# Changing a nanobody's interface with a G-type lysozyme inhibitor

The target was the G-type lysozyme inhibitor from Lysobacter.

Target sequence: MPRFLRWLALGLALAGAAATAEDRKTVQAVQFAKGASASSVSGRVHGYDTASYTLGAKAGQTMEVRLTGSANAYFNVIAPGQDFAMEDAIERTEWSGELPADGSYRIEVFQPRAQARRGETAQYTIHFRID

Starting nanobody (VHH), numbered sequentially along the chain: QVQLVESGGGSVQAGGSLRLSCAASGTVDSFAMLGWFRQAPGKEREGVAALYLRQDSAYYADSVKGRFTVSLDNAKNTVYLQMNSLKPEDTALYYCAAESRRSSTQPGRISTDYWGQGTQVTVSA

Backbone model:
Amino acid sequence: MPRFLRWLALGLALAGAAATAEDRKTVQAVQFAKGASASSVSGRVHGYDTASYTLGAKAGQTMEVRLTGSANAYFNVIAPGQDFAMEDAIERTEWSGELPADGSYRIEVFQPRAQARRGETAQYTIHFRID
Amino acid sequence: QVQLVESGGGSVQAGGSLRLSCAASGTVDSFAMLGWFRQAPGKEREGVAALYLRQDSAYYADSVKGRFTVSLDNAKNTVYLQMNSLKPEDTALYYCAAESRRSSTQPGRISTDYWGQGTQVTVSA
């Protein structure tokens, strides 16, 4: 039952992130509806928090990522098994790229240091597409 | 035009320390990333440590976490890599690299824009 596994994974990831530090790091898997190639998720980052979204994909597909709803939300895209963002996917508000590998991609949302230091909250919608 | 000039490489025994420096010509305010990459003989170039400058966060390769620290001196436009507890496996040519900030309206065609010439680090058993 894919829905049951999805719920368990989300719950574990959120609980783990909440327990790690004053800077909260959350992770959630993005699910596409049956037959869909796009999805949107509303979220927020407060202070120095980060919110990560994972998507499964295959080499040669094109991924698109776009933030709306806040002028102060940015993201990095990290390919499977990598510690660093892809070269063209550092601190973006929009990104499109051909994917270099099969696996789970991580899209990490943050707000800039100036806003984070002031304790602001960026409320956004993140939009994903994989073709 | 930006130039990146590395220094501080050399030979050291395992367990030792080195500090690499990378002086950037121009202002670092125009960069999204300043960081360090390395290439050992017969291996692909790999990222070591990077500062993402809008986020003000450091990212590290798993193999160097807890041993290496990347930092920036804005007054000197210089990024540093402090390497502690060095291992023979850290032997490599170390490169400084920078990526310019891009407008949110430009398509993602941005690559790492600037590379230094590299500085050799050799760690003896």

All structures and binding effects here were computed rather than measured.

## D56R

Binder D56, in CDR2, lay against target R113 and formed a salt bridge with it. As a result of D56R, a great deal of predicted affinity was lost. The mutant had no reliable pose, but the likely trouble was that an attractive charge pair had become two neighboring positive charges.

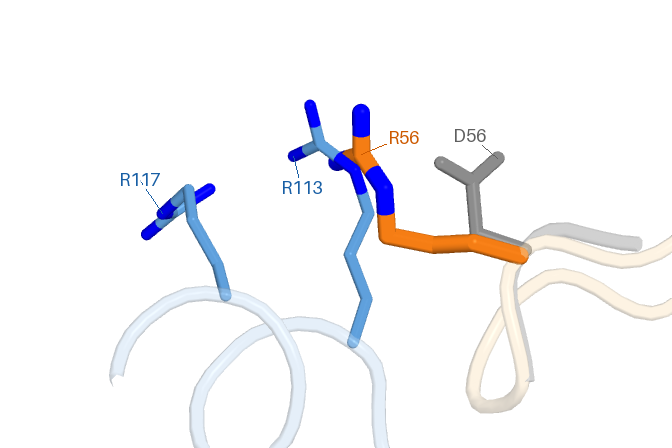
D56R overlaid on the earlier pose near target R113 and R117, with the old side chain gray, the new one orange and target residues blue. Throughout, dashed lines are the polar contacts of just the one model drawn; a bond that most other predictions lack is treated as absent in the text.

## A32Q/I110L/S111F

Binder A32, in CDR1, grazed target I90 and E91, while in CDR3, I110 rested on target D88 and S111 brushed target E87. The mutant was predicted to bind far more loosely than the starting design. It could not be placed with confidence. The larger glutamine and phenylalanine may have crowded the interface, though neither was tested alone.

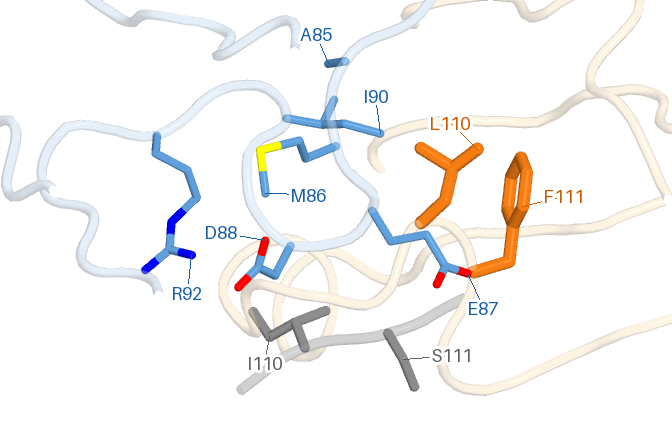
I110L and S111F overlaid on the earlier pose, with target residues including E87, D88 and I90.

## A32Y/G108M

Both binder residues were small and made only glancing contact, A32 with target I90 and E91, and G108 with target D88. The double change severely compromised computed affinity. No dependable pose emerged. A shortage of room at binder position 32 would fit both the glutamine and the tyrosine results, but each came with other changes.

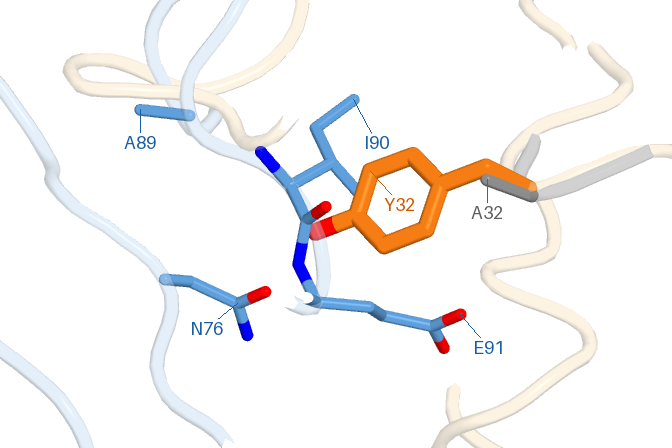
A32Y overlaid on the earlier pose near target N76, A89, I90 and E91.

## Y59T

Binder Y59, in CDR2, leaned on target F84 and hydrogen-bonded to target E108. When Y59T was introduced into the starting design, predicted binding was weakened. T59 sat against target D83 and F84, but the hydrogen bond was gone, and binder Y52 lost its packing with target N76, A85 and E91. Tyrosine probably suited this spot because it offered F84 a ring while reaching E108 with its hydroxyl, which the short threonine could not do.

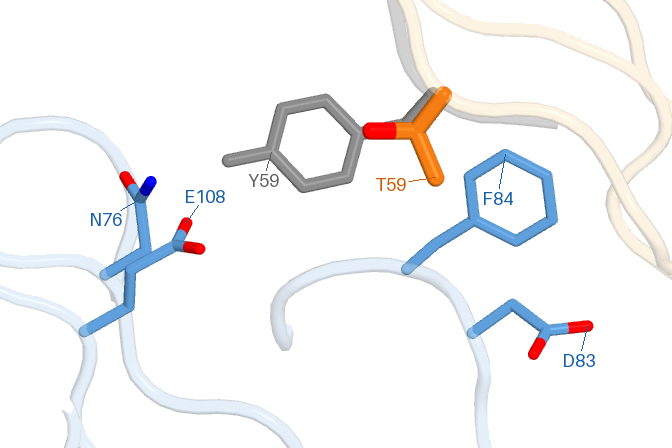
Y59T with target N76, D83, F84 and E108.

## R54F/G108S

Binder R54 lay across target Y74, E91 and P112, hydrogen-bonded to Y74, and used its backbone to bond with target E91 and R113. Binder G108 only skimmed target D88. If you made R54F/G108S, modelled binding went down sharply.

F54 kept the packing and backbone bonds but lost the bond to Y74, S108 stayed marginal, and binder K65 gained a salt bridge with target D83. These modest differences did not explain so large a drop. A rigid ring may have fitted position 54 less well than a flexible chain.

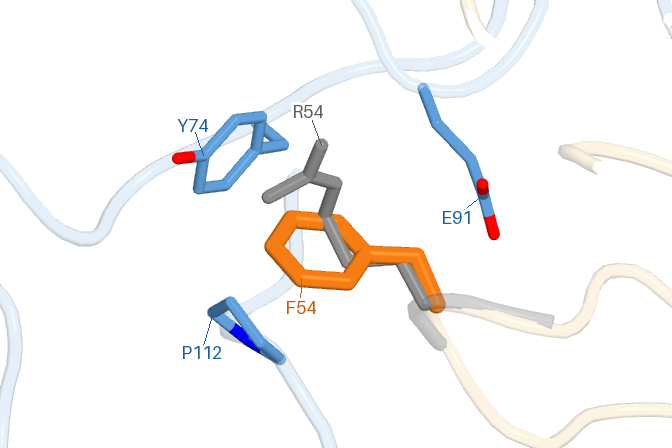
R54F with target Y74, E91 and P112.

## Y52R/S104G/I110M

Binder Y52 nestled among target N76, A85, I90 and E91 and hydrogen-bonded to the A85 backbone. Binder S104 grazed target E94, and binder I110 rested on target D88. These changes together cost much of the predicted affinity. The pose was uncertain. Losing the well-surrounded tyrosine ring was a plausible cause, although the glycine could also have loosened CDR3.

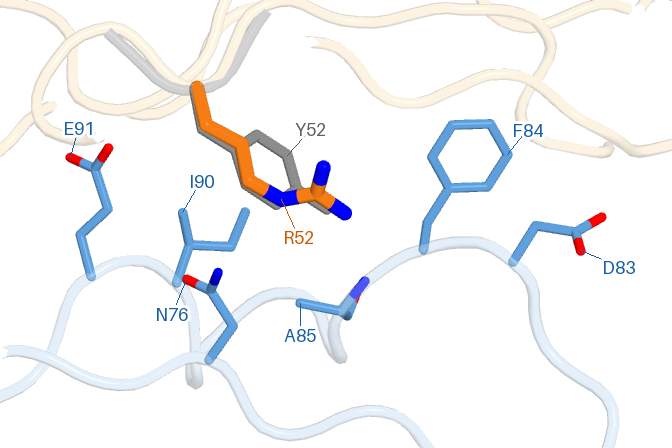
Y52R overlaid on the earlier pose among target residues including N76, A85, I90 and E91.

## R54Y/Y59T/S103D

Binder R54 had packed against target Y74, E91 and P112, binder Y59 had linked target F84 and E108, and binder S103 had just reached target R92. This mutant was computed to be much looser than the best design so far, which was still the start.

Y54 added contact with target F110 but lost the hydrogen bond to Y74, T59 again missed E108, and D103 made no lasting contact. Binder Y52 and A61 lost packing, while binder R102 and D113 came near like charges on target R92 and E87, respectively. Y59T had hurt alone, so the other changes probably deepened that loss.

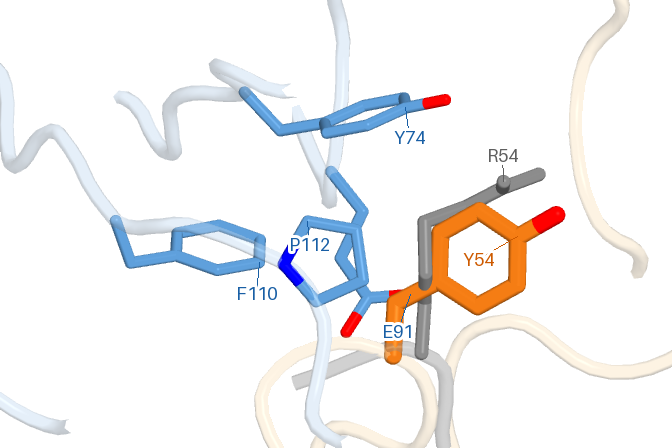
R54Y with target Y74, E91, F110 and P112.

## I110K

Binder I110 had set a hydrophobic side chain against the acidic target D88. The I110K change boosted predicted affinity and was carried forward. The contacts did not show why, since K110 had no steady partner and binder T112 lost its backbone hydrogen bond to target E87. One possibility is that a mobile positive charge suited the neighborhood of target E87 and D88 without needing a fixed salt bridge.

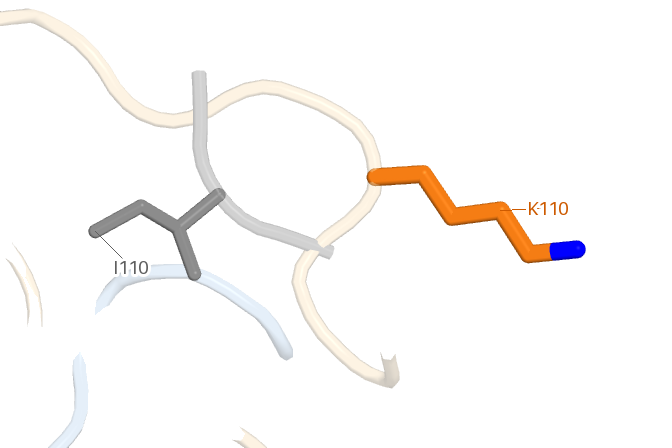
I110K with the old binder overlaid on the new pose and no target residue near enough to draw.

## D56H/Y59G/R102E

Binder D56 had paired with target R113, binder Y59 with target F84 and E108, and binder R102 had lain against target R92. When these changes went into the best design so far, predicted binding was greatly weakened.

The pose shifted, with H56 now bonding to target E108 and the A85 backbone, while G59 and E102 held nothing steadily. Binder A50 and A61 came off target F84, and binder Y52 came off target N76. Removing a salt bridge and an aromatic contact together probably left CDR2 poorly anchored.

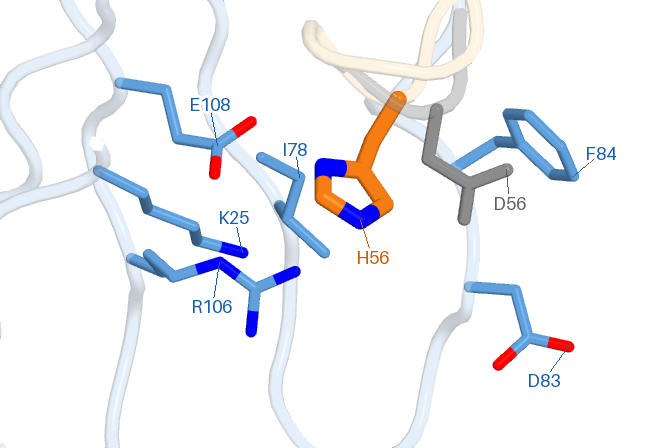
D56H with the old binder overlaid on the new pose, showing target residues including D83, F84 and E108.

## Q55N/S111Y

Binder Q55 hydrogen-bonded to target N76, touched target F110 and made a backbone bond to target E91. Binder S111 by now sat against target E87 and D88 and bonded to their backbone. If you made Q55N/S111Y, expected binding fell steeply. No trustworthy pose was found. Asparagine may have been too short to reach N76, or tyrosine too large for the serine's place.

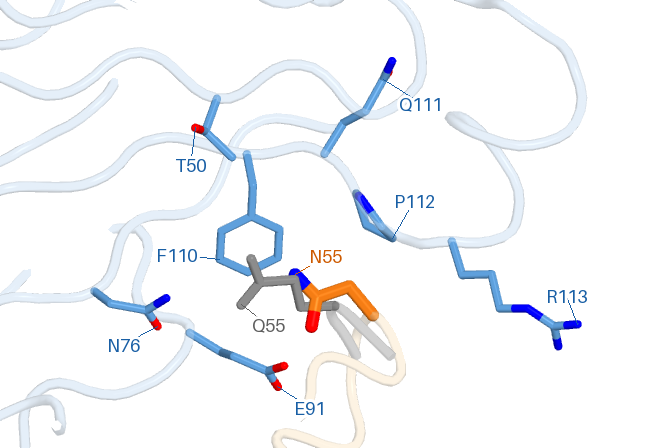
Q55N overlaid on the earlier pose, with target residues including N76, E91 and F110.

## T105N/G108R

In CDR3, T105 had no stable target contact, and G108 only brushed target D88 and S96. As a result of T105N/G108R, predicted affinity was gained, and both changes were kept alongside I110K. N105 now rested on target E94 and R108 on target D88. A polar amide and a positive side chain plausibly suited this acidic surface, although their contributions could not be separated.

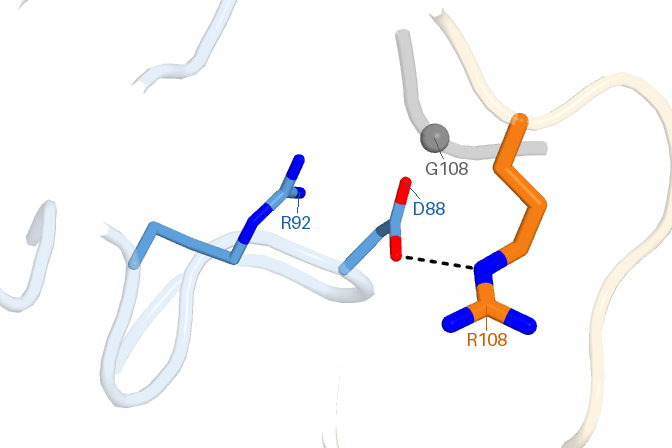
G108R with target D88 and R92.

## Y52M/R54Y/R102E

Binder Y52 and R54 together covered target Y74, N76, A85, I90, E91 and P112. Binder R102 now formed a salt bridge with target D88 while lying against the like-charged target R92. The mutant was predicted to be far looser than the best design so far. Its placement was unreliable. Glutamate would be expected to repel D88, and methionine lacked the ring and hydroxyl of Y52, so there were several possible causes.

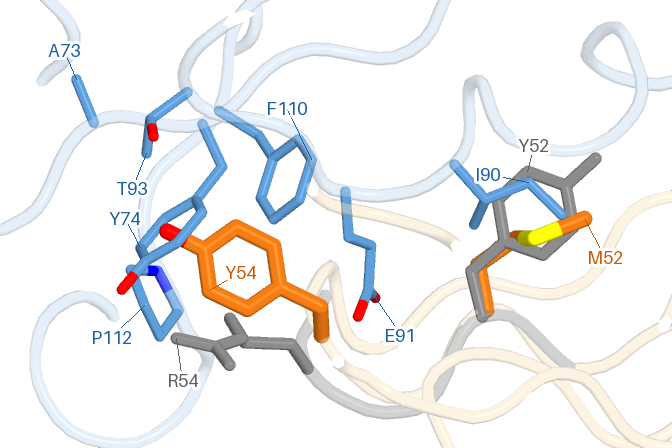
R54Y and Y52M overlaid on the earlier pose, with target residues including Y74, I90, E91 and P112.

## Y59M/N105P/R108L

Binder Y59 had engaged target F84 and E108, binder N105 target E94, and binder R108 target D88. The triple change badly compromised modelled affinity.

The binder moved, leaving M59 and L108 with faint contacts and P105 with no steady one. The bond from binder R54 to target Y74 disappeared, as did the packing of binder A61 on target F84. Weakening the hold of CDR2 and CDR3 at once probably allowed the shift.

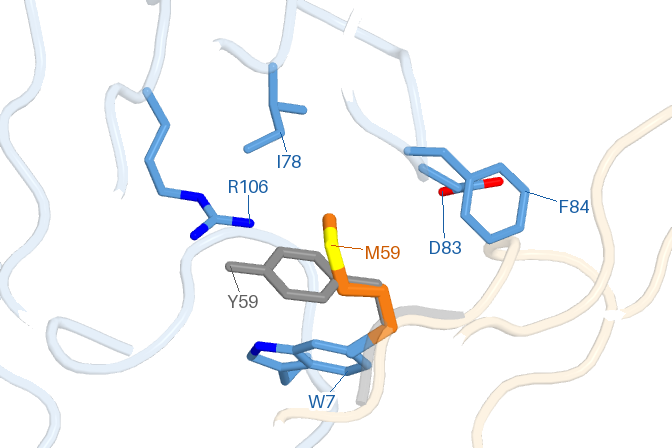
Y59M with the old binder overlaid on the new pose, showing target residues including I78, D83 and F84.

## D56K/Y59K/S104T

Binder D56 had bridged to target R113, binder Y59 had contacted target F84 and E108, and binder S104 had grazed target R92. When the three changes were introduced into the best design so far, computed binding was weakened.

K56 still touched R113 but without a salt bridge, K59 kept F84 and formed a salt bridge with E108, and T104 skimmed target T93. Binder R54, A61 and D62 lost contacts with target P112, F84 and D83, respectively. The new charge pair apparently did not make up for these losses and for a lysine beside R113.

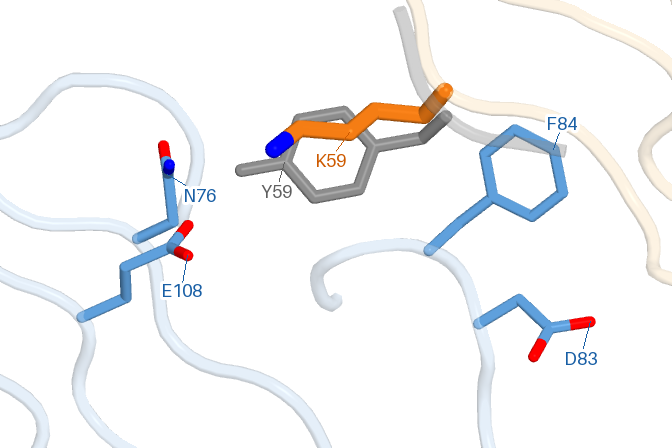
Y59K with target N76, D83, F84 and E108.

## R54L/S100R/D113M

Binder R54 had packed against target Y74, E91 and P112 and hydrogen-bonded to Y74. Binder S100 had no steady partner, and binder D113 sat near the like-charged target E87. If you made these three changes, predicted binding went up, and all were carried forward.

L54 kept the packing and backbone bonds, suggesting that the hydrogen bond to Y74 was dispensable. M113 lay against E87, probably relieving a repulsion, although binder E99 now approached that same acid. R100 made no lasting contact, but binder R101 gained a salt bridge with target E91, and binder R102 traded its packing on target R92 for a backbone hydrogen bond. No single change could be given the credit.

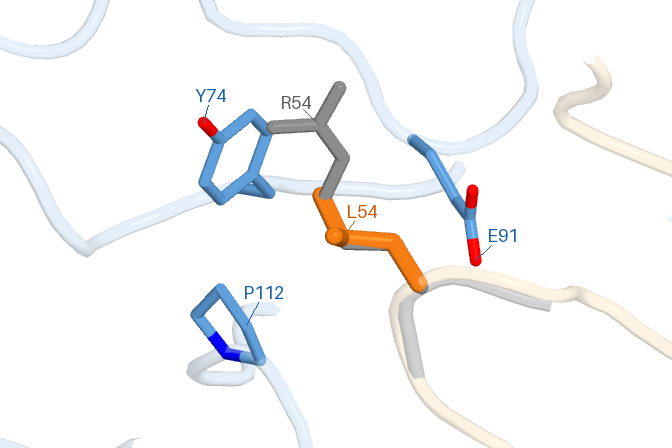
R54L with target Y74, E91 and P112.

## Y52R/D56W/R101Y

Binder Y52 sat among target N76, A85, I90 and E91, while binder D56 and R101 formed salt bridges with target R113 and E91, respectively. As a result of these changes, predicted affinity dropped heavily. There was no credible pose to inspect, but giving up two charge pairs and the tyrosine's packing was a likely reason.

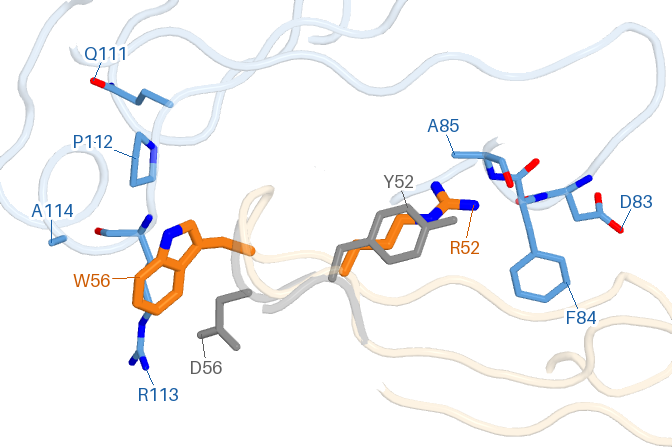
Y52R and D56W overlaid on the earlier pose, with target residues including F84, A85 and R113.

## R108K

Binder R108 was by this point only in light contact with target D88. The R108K mutant was predicted to be on par with the best design so far, so arginine stayed. K108 hydrogen-bonded to the backbone of target S96, with no evident net benefit. Positive charge may have mattered more here than the exact contact.

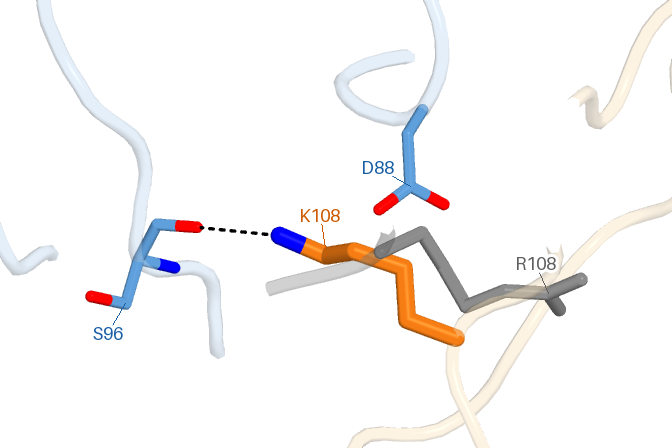
R108K with target D88 and S96.

## N105S/R108F

Binder N105 rested on target E94 and W95, and binder R108 brushed target D88. The pair of changes compromised predicted affinity and was not kept. S105 held both contacts, but F108 found no steady partner, and binder T112 lost its hydrogen bonds to target E87. Removing a positive charge near the acidic loop was a plausible cause, though the serine could not be ruled out.

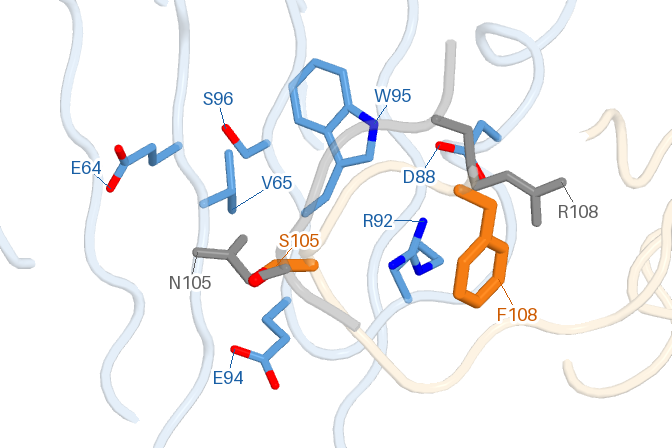
N105S and R108F with target residues including D88, E94, W95 and S96.

## The final design and what the target favors

The best design overall was R54L/S100R/T105N/G108R/I110K/D113M. It was predicted to bind far better than the start, with a confidently modelled interface.

Final sequence: QVQLVESGGGSVQAGGSLRLSCAASGTVDSFAMLGWFRQAPGKEREGVAALYLLQDSAYYADSVKGRFTVSLDNAKNTVYLQMNSLKPEDTALYYCAAERRRSSNQPRRKSTMYWGQGTQVTVSA

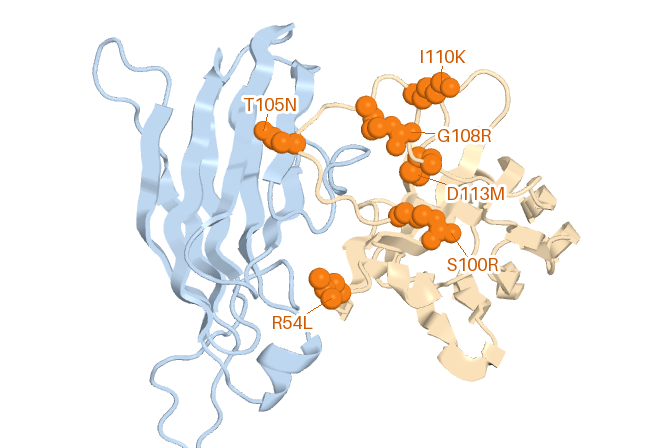
The whole final complex, with the target pale blue, the binder pale orange and side chains that differ from the start as orange spheres.

The predictions favored keeping the CDR2 core of the interface. That meant binder Y52 against target N76, A85, I90 and E91, binder Q55 reaching target N76, an acid at binder 56 for target R113, and binder Y59 spanning target F84 and E108. Only positions 56 and 59 among these were tested singly. Binder position 54 accommodated arginine or leucine against target Y74 and P112, whereas every mutant with a ring there did much worse. Around this core, binder A32 and M33 covered target I90, and binder A50 and A61 covered target F84.

In CDR3, the predictions favored positive and polar side chains near the target's acidic E87, D88, E91 and E94. Binder R101 and R102 supplied salt bridges, N105 lay on target E94 and W95, and S111 and T112 hydrogen-bonded to target E87. Binder position 108 took arginine or lysine, lysine beat isoleucine at 110, and a neutral methionine replaced the acid at 113 as part of a favorable set.

The predictions argued against a positive charge facing target R113 and against replacing binder Y52 or Y59. On the weaker evidence of combined changes, they also disfavored bulk at binder 32 or 111, an acid at 102 and a hydrophobic side chain at 108.